# Design review: a helical minibinder for an Hpt domain protein

Target, an Hpt domain-containing protein from Magnetococcales: MSSQGGERCINHEKLHHLRLETGTGFERVLALFLKNLPGRLSALSEAWLGNDRLLLRQTAHKLKGTSATFCADDFSLLCAQLEKSAEEAPAEHIEQLLQQVAAEGEQVRIALHDLLLQTLAER

Starting design, a 68-residue minibinder: DRDIYEAAIEFIRYLIERLFRRGKITEKQAEEFYRMAEEVQKKVEKGASDEELEDALDEMFAKLSEFR

Modelled complex:
Amino acid sequence: MSSQGGERCINHEKLHHLRLETGTGFERVLALFLKNLPGRLSALSEAWLGNDRLLLRQTAHKLKGTSATFCADDFSLLCAQLEKSAEEAPAEHIEQLLQQVAAEGEQVRIALHDLLLQTLAER
Amino acid sequence: DRDIYEAAIEFIRYLIERLFRRGKITEKQAEEFYRMAEEVQKKVEKGASDEELEDALDEMFAKLSEFR
């Protein structure tokens, strides 16, 4: 367990229970989330660069929900903070949150990708 | 790769049932969420684009997460 930061970004106990309860659909839906995550992260930056604060809020809202579903609670909290701040916060605050969301999002991607590979190997 | 969207819809139906059984949503709310899931299923059957389907699924996950 050499990368503790990445593994702690996911609540593994909650996710394990979800996997057991949902059975065969879990891996496929997790794969879909992982496929889309980089594009959704890029969409946040693109909305900001385009001066579209409403789109920024809407995109953060969607990431908050999907990441919460896969038990990425810290990432989901950062997305919630971005959603709350998107329309009225100063630019420096938004840019700081975007950096944090990008960094945590990459850790979530790594952790969930590793979990997906582990889950598929157990089948 | 359309089977992944059908799997995601079944996963969403599981999440709706879980919320209802845990008392997080009312029966009326569960019925509305099931109708929304059926609308996404209809989009799959009509051959909607991957982008349209993925946006619809993201919206469902976002709505359900409000009741965790």
């Amino acid at each position: 367990m050499s990368s503790q930061g990445g593994e702690r970004c996911i609540n593994h106990e909650k996710l394990h229970h979800l996997r057991l309860e949902t059975g065969t659909g879990f891996e496929r839906v997790l794969a879909l989330f992982l496929k889309n995550l980089p594009g959704r992260l890029s969409a946040l930056s693109e909305a900001w660069l385009g001066n579209d604060r409403l789109l920024l809020r809407q995109t953060a809202h969607k990431l908050k929900g999907t990441s919460a579903t896969f038990c990425a609670d810290d990432f989901s909290l950062l997305c919630a903070q971005l959603e709350k701040s998107a329309e009225e916060a100063p630019a420096e605050h938004i840019e700081q949150l975007l950096q944090q969301v990008a960094a945590e999002g990459e850790q979530v991607r790594i952790a969930l990708h590793d979990l997906l590979l582990q889950t598929l190997a157990e089948r | 790769d359309r089977d992944i969207y059908e799997a995601a819809i079944e996963f969403i139906r599981y999440l709706i049932e879980r919320l209802f059984r845990r008392g997080k949503i009312t029966e009326k709310q569960a019925e509305e969420f099931y109708r929304m899931a059926e609308e996404v299923q209809k989009k799959v059957e009509k051959g909607a684009s991957d982008e349209e389907l993925e946006d619809a699924l993201d919206e469902m996950f976002a709505k359900l997460s409000e009741f965790r």

The site is a helical surface of the target. Hydrophobic L18, V29 and L32 lie alongside T22, G65, T66 and T69, with charged residues such as E21, R28, R40 and K62 around them. The binder meets this surface with helices 1 and 3.

Each candidate adds substitutions to the working design, the best one so far, and is compared with it. All structures and binding effects here are computed estimates that only experiments could confirm.

## D3E and E66K

The first candidate combines D3E in helix 1 with E66K in helix 3, and predicted affinity falls. Binder D3 has a backbone hydrogen bond with target R28, whereas the longer glutamate only grazes that residue. Position 66 makes no lasting target contact with either charge. The lost bond and the charge reversal are both possible causes, and the starting design stays.

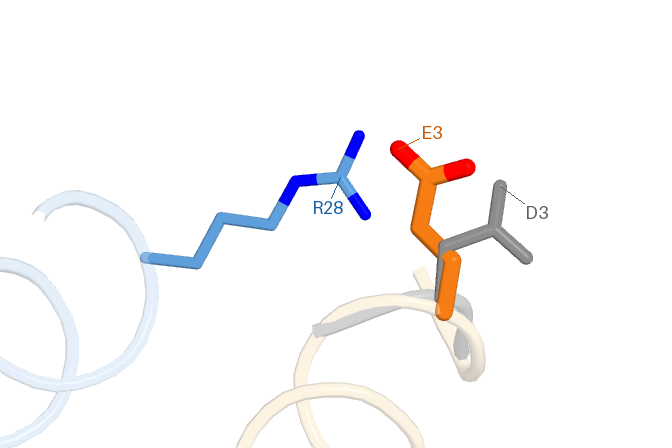
D3E near target R28, with the old side chain in gray, the new one in orange and target residues in blue. Here and below, any dashes link polar atoms that lie close in one sampled model; the description keeps to bonds found in a majority of the models.

## A62N

With A62N in helix 3, the calculation shows essentially no change. Alanine rests against target H61. Asparagine reaches both target H61 and G65, and its amide hydrogen-bonds to their backbone. Meanwhile, binder Y14 loses its hydrogen bond and packing with target E21, which may offset the gain. The substitution is not kept.

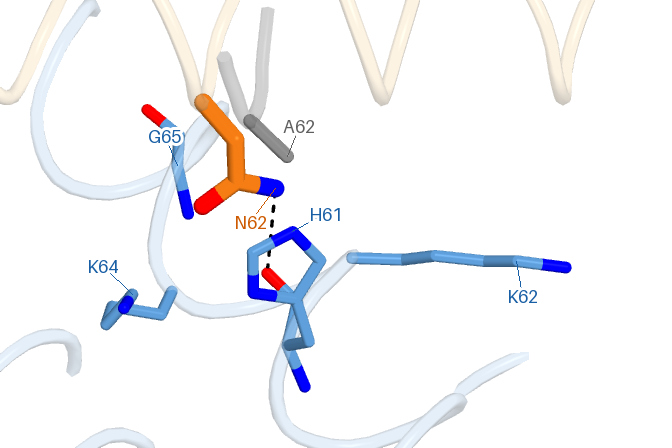
A62N with target H61, K62, K64 and G65.

## D3W and A7W

Two tryptophans in helix 1, D3W and A7W, are predicted to destabilize the complex. Binder W7 lies against target G25 and R28, filling space that alanine hardly uses. However, W3 gives up the hydrogen bond to R28 and finds no stable partner, and binder R68 comes away from target A68. The extra bulk may shift how the binder sits. The pair is dropped.

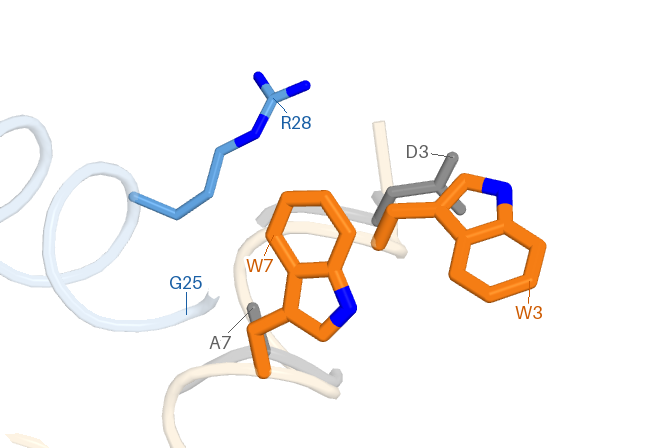
A7W and D3W with target G25 and R28.

## E54L and L57I

Predicted affinity holds about level with E54L and L57I, both in helix 3. Binder E54 contacts target L32 and forms a salt bridge with target K35. Leucine trades that bridge for packing against N36 while keeping L32. Position 57 only brushes L32 as either isomer, and binder R68 loses its salt bridge to target D73. Added packing may roughly balance the lost charge pairs, and the working design is unchanged.

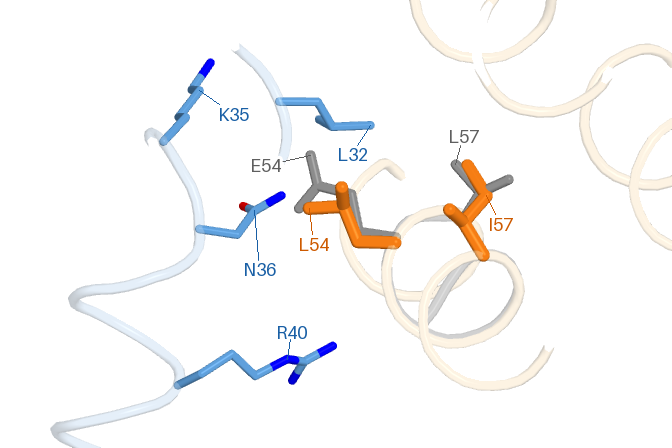
E54L and L57I with target L32, K35, N36 and R40.

## R18Q and D58R

R18Q in helix 1, together with D58R in helix 3, is expected to hurt severely. Originally, binder R18 pairs with target E21, while binder D58 pairs with target R40 and lies against K62 and T66. The candidate cannot be placed reliably on the target, so its contacts are unknown. An arginine facing R40 and K62 would plausibly be repelled, but the effect cannot be separated from that of R18Q. Both are discarded.

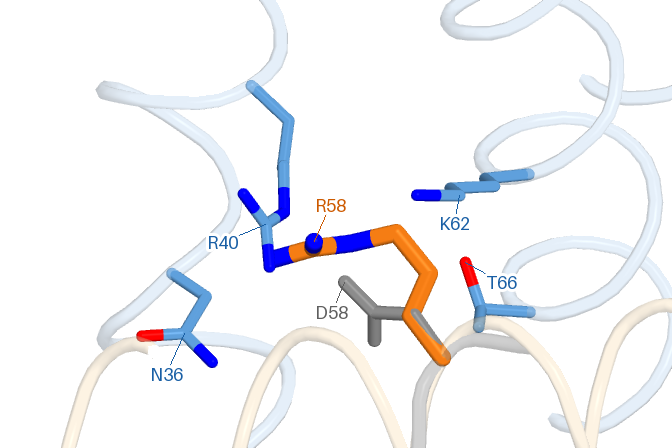
D58R, laid onto the earlier design's pose, with target N36, R40, K62 and T66.

## F61H

On its own, F61H in helix 3 is predicted to stabilize the complex. Phenylalanine sits against target V29, T66 and T69. Histidine gives up V29, stays against both threonines and adds a hydrogen bond to T69. A ring with polar atoms seems well suited to threonines, which offer both a methyl group and a hydroxyl.

The gain comes even though binder Y14 leaves target T22 and binder R68 loses its bridge to target D73. F61H enters the working design.

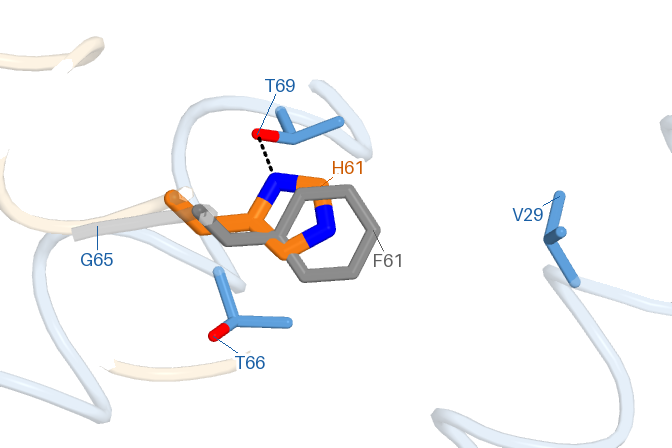
F61H with target V29, G65, T66 and T69.

## Y14K and A62N

Predicted affinity rises when Y14K in helix 1 is combined with A62N. Binder Y14 lies against target L18 and E21 and hydrogen-bonds to E21. Lysine instead runs along target T22 and bonds to its backbone. Binder N62 again engages the backbone of target H61 and G65, now with a further hydrogen bond to that histidine.

Elsewhere, binder D3 gains a salt bridge to target R28, binder F11 reaches target F26, and binder R18 settles against target E21. Binder E54 and S65 lose their packing on target L32 and G65, respectively. A62N alone made little difference earlier, but that was without F61H, so the credit cannot be assigned. Both substitutions are carried forward.

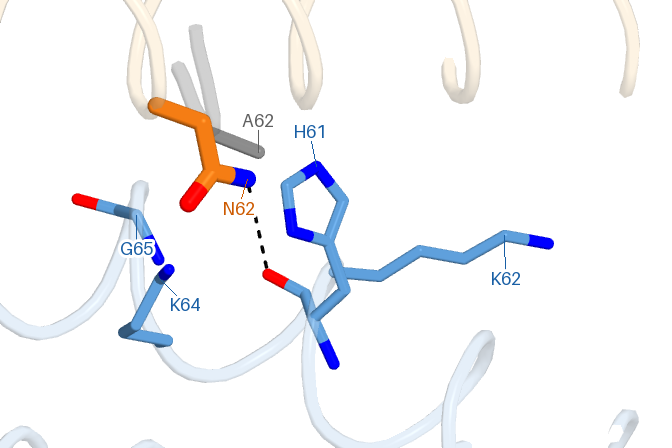
A62N with target H61, K62, K64 and G65.

## E59K and H61Q

The helix 3 pair E59K and H61Q is strongly disfavored by the calculation. Binder E59 hydrogen-bonds to target H61, and lysine makes no lasting contact in its place. Binder H61 covers target G65, T66 and T69, but glutamine retains only T66 and loses the bond to T69.

Binder A7 and D58 gain some packing, while the D3 salt bridge and hydrogen bonds from binder D58 and N62 disappear. A flexible amide may be a poor substitute for a flat ring, although E59K could also contribute. Neither is kept.

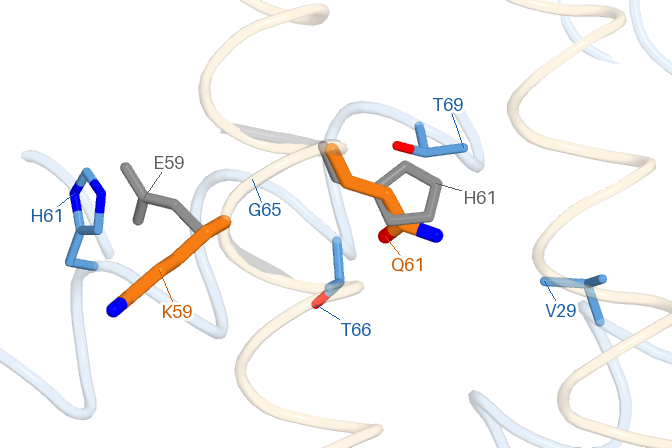
H61Q and E59K with target V29, H61, G65, T66 and T69.

## D3A and K14E

D3A with K14E, both in helix 1, is computed to be roughly neutral. Alanine gives up the salt bridge to target R28. Binder E14 still lies against target T22 but lacks the lysine's backbone hydrogen bond. Unless the two effects cancel, neither polar interaction appears essential. The working design keeps D3 and K14.

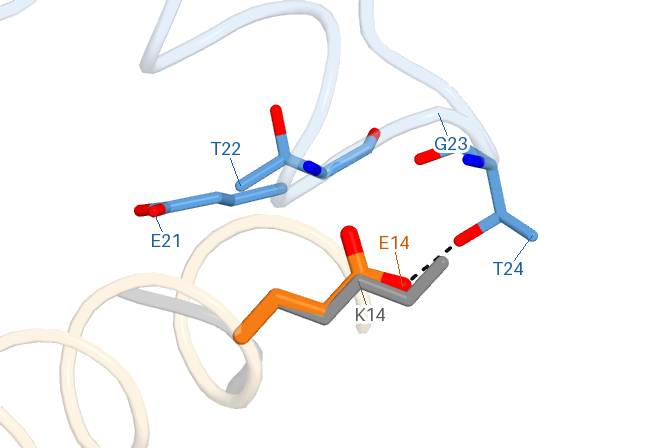
K14E with target E21, T22, G23 and T24.

## F11I and R18D

Predicted affinity falls sharply with F11I and R18D in helix 1. Binder F11 spans target T22, F26, V29, T69 and F70, while the smaller, branched isoleucine reaches only T22 and V29. At binder position 18, aspartate replaces a salt bridge to target E21 with a nearby like charge.

Binder A7 and A8 gain packing against the target, but the D3 salt bridge and the backbone bond from binder K14 are lost. An underfilled hydrophobic patch and charge repulsion are both reasonable explanations. The pair is set aside.

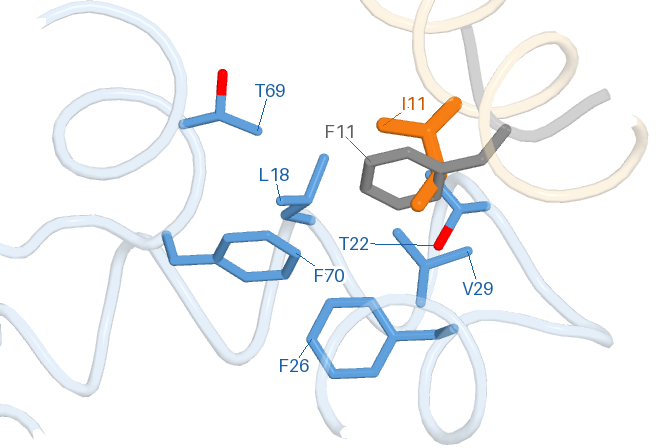
F11I with target L18, T22, F26, V29, T69 and F70.

## R68K

At the binder's C-terminal loop, R68K leaves predicted affinity much as it is. Arginine touches target A68 and hydrogen-bonds to its backbone, but also sits near the positive charge of target K14. Lysine has no persistent target contact. Attraction and repulsion may vanish together, or this end of the chain may simply contribute little. R68 stays.

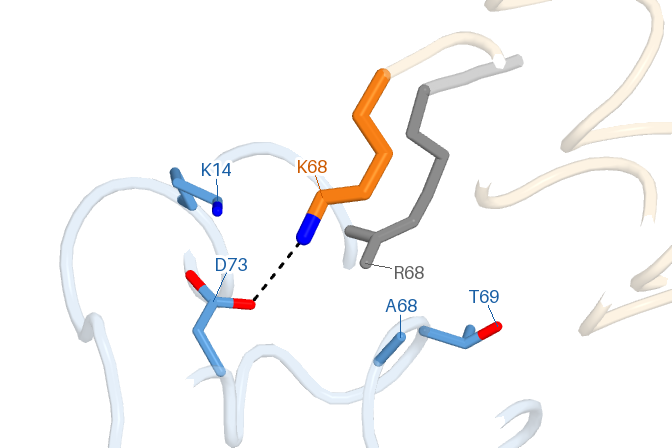
R68K with target K14, A68, T69 and D73.

## D3F and A7G

D3F and A7G in helix 1 are computed to be highly unfavorable. Phenylalanine loses the salt bridge to target R28 without finding another partner, and glycine, like alanine, scarcely reaches target V29. Binder I4 also comes off target R28 and L32, and binder D58 loses a hydrogen bond to target T66.

Since the candidate with D3A tolerates losing the bridge, that loss alone is an unlikely explanation. Glycine may loosen the helix, or the bulky ring may disturb its seating. The working design stands.

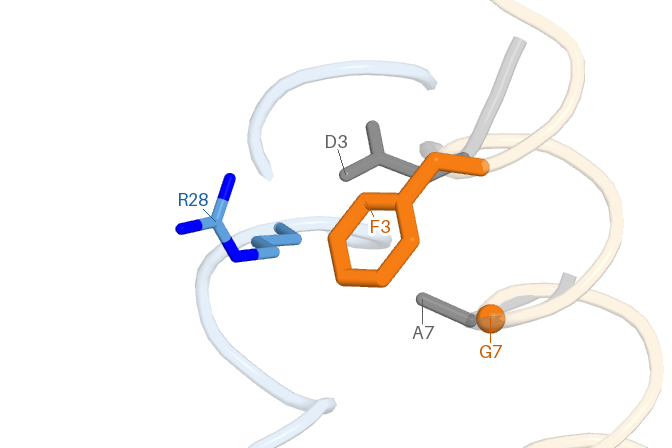
D3F and A7G with target R28.

## H61E

The single substitution H61E is predicted to destabilize the complex greatly. Glutamate keeps a hydrogen bond to target T69 and contact with T66, but loses the ring's packing against G65 and T69. Binder A7 and D58 gain some packing, while the D3 salt bridge and hydrogen bonds from binder D58 and R68 go.

The bond to T69 is evidently not enough. As with glutamine, the missing ring is a likely cause, and partly burying a charge may add to the cost. Histidine is retained.

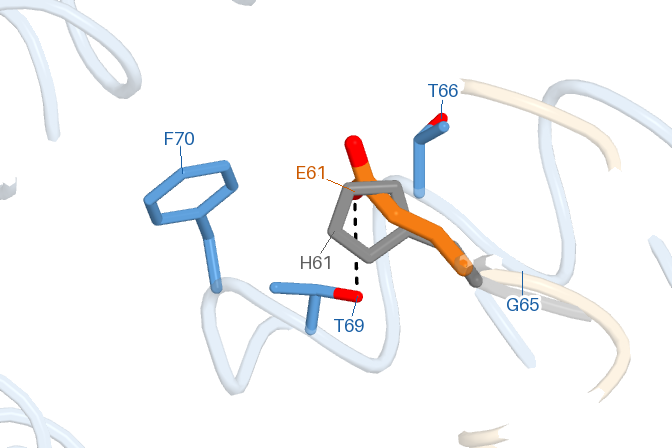
H61E with target G65, T66, T69 and F70.

## A8Q and S65A

A8Q in helix 1, paired with S65A in helix 3, is expected to help. Binder A8 hardly reaches target V29, whereas the longer glutamine lies against target L32. Position 65 only skims target A68 before and after. Binder A7 gains contact with target R28, and binder D58 loses its hydrogen bond to target T66.

Better coverage of L32 may account for the gain, as may alanine's stronger preference for a helix compared with serine. Both substitutions join the working design.

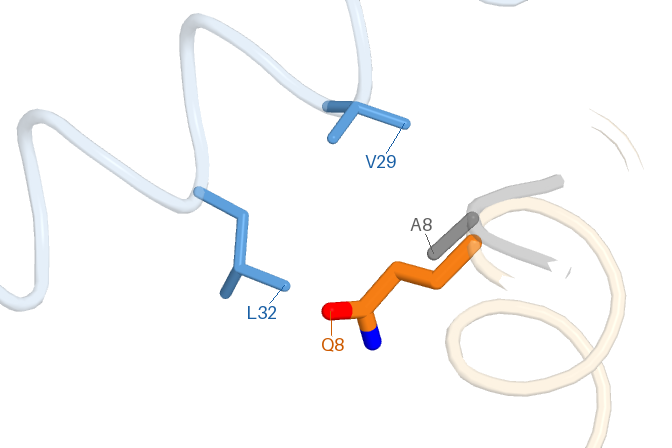
A8Q with target V29 and L32.

## R18I and H61Y

Together, R18I and H61Y make no appreciable difference to predicted affinity. Binder I18 still touches target E21 but loses the salt bridge and the contact with target L18. Tyrosine covers target G65, T66 and T69 as histidine does, without the hydrogen bond to T69. Binder A7 slips away from target R28.

This supports the inference that ring packing matters more at binder position 61 than that particular bond. It also suggests that the R18 bridge is dispensable in this setting. Neither substitution is adopted.

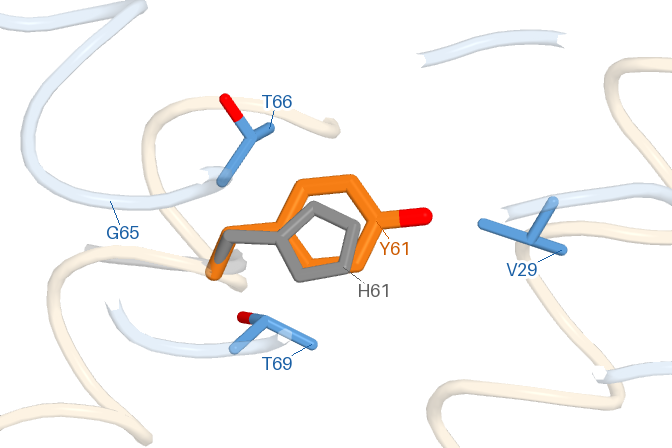
H61Y with target V29, G65, T66 and T69.

## K28E

The calculation is largely indifferent to K28E in binder helix 2. Neither lysine nor glutamate makes a lasting contact with the target, so the charge reversal is probably too remote to matter. The lysine remains.

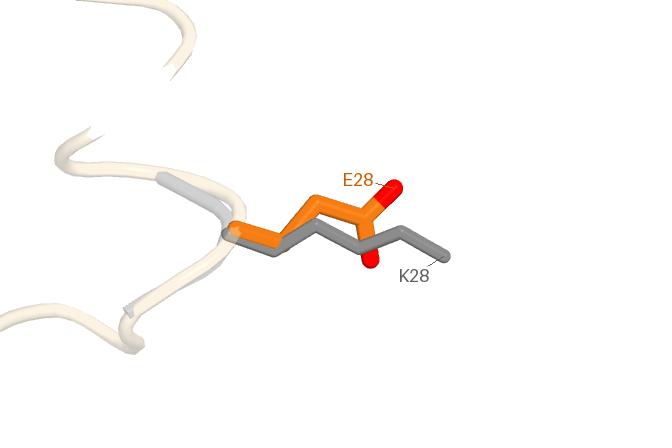
K28E, with no target residue close enough to be drawn.

## D3E

Tried alone, D3E has little effect on predicted affinity. The salt bridge from binder D3 to target R28 gives way to a glancing contact, again suggesting that the bridge is optional. The earlier loss with D3E and E66K may therefore reflect E66K or the different background. D3 is kept.

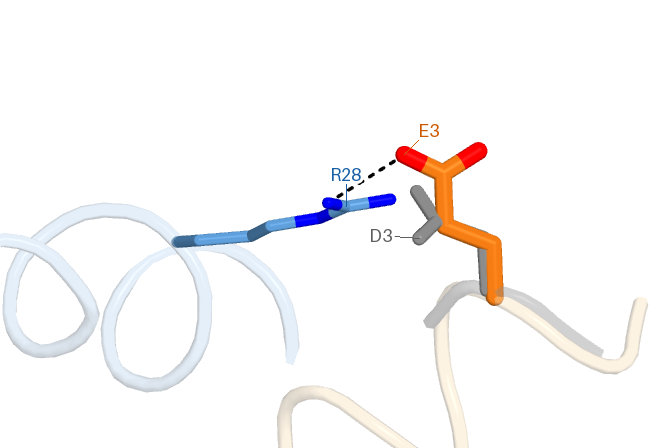
D3E with target R28.

## The final design

The best design overall carries A8Q, Y14K, F61H, A62N and S65A. Its predicted affinity is far higher than that of the starting design, and its interface is modelled with confidence.

Final sequence: DRDIYEAQIEFIRKLIERLFRRGKITEKQAEEFYRMAEEVQKKVEKGASDEELEDALDEMHNKLAEFR

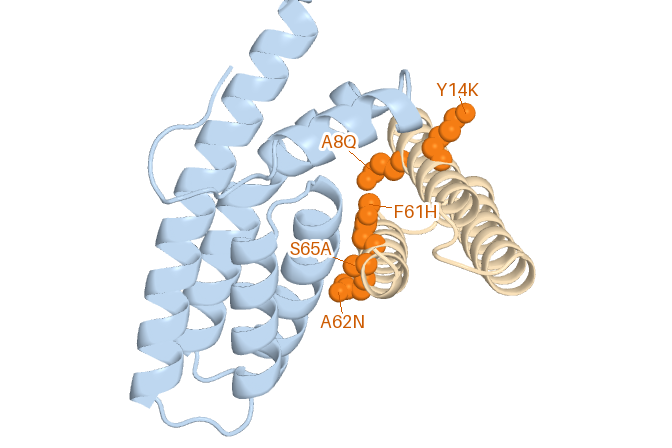
The whole final complex, with the target in pale blue, the binder in pale orange and the side chains that differ from the start as orange spheres.

## What this target wants from a binder

The predictions favor a ring on each contacting helix. Binder F11 fills the patch formed by target T22, F26, V29, T69 and F70, although its only replacement is tested alongside another substitution. Binder position 61 covers target G65, T66 and T69, and has the most direct evidence: histidine is favored over phenylalanine, tyrosine appears tolerated, and glutamate is strongly disfavored.

Around these rings, the favored design uses binder Q8 to cover target L32, binder K14 to lie along target T22, and binder N62 to hydrogen-bond with the backbone of target H61 and G65. These arrive in pairs, as does the helix-friendly A65, so their individual worth is uncertain.

At the charged rim, binder D58 pairs with target R40, D55 with target K62, and R18 and R22 with target E21, while binder E59 hydrogen-bonds to target H61. Binder positions 3, 14, 18, 28, 54, 57 and 68 each accept some change at little predicted cost, several of them only tested in pairs.

The calculation argues against losing the ring at binder position 11 or 61, placing an acid opposite target E21, or putting a positive charge at binder position 58 or 59. It also disfavors the candidates with an aromatic residue at binder position 3 and glycine or tryptophan at position 7. Apart from H61E, these warnings come from paired substitutions, so either partner may be responsible.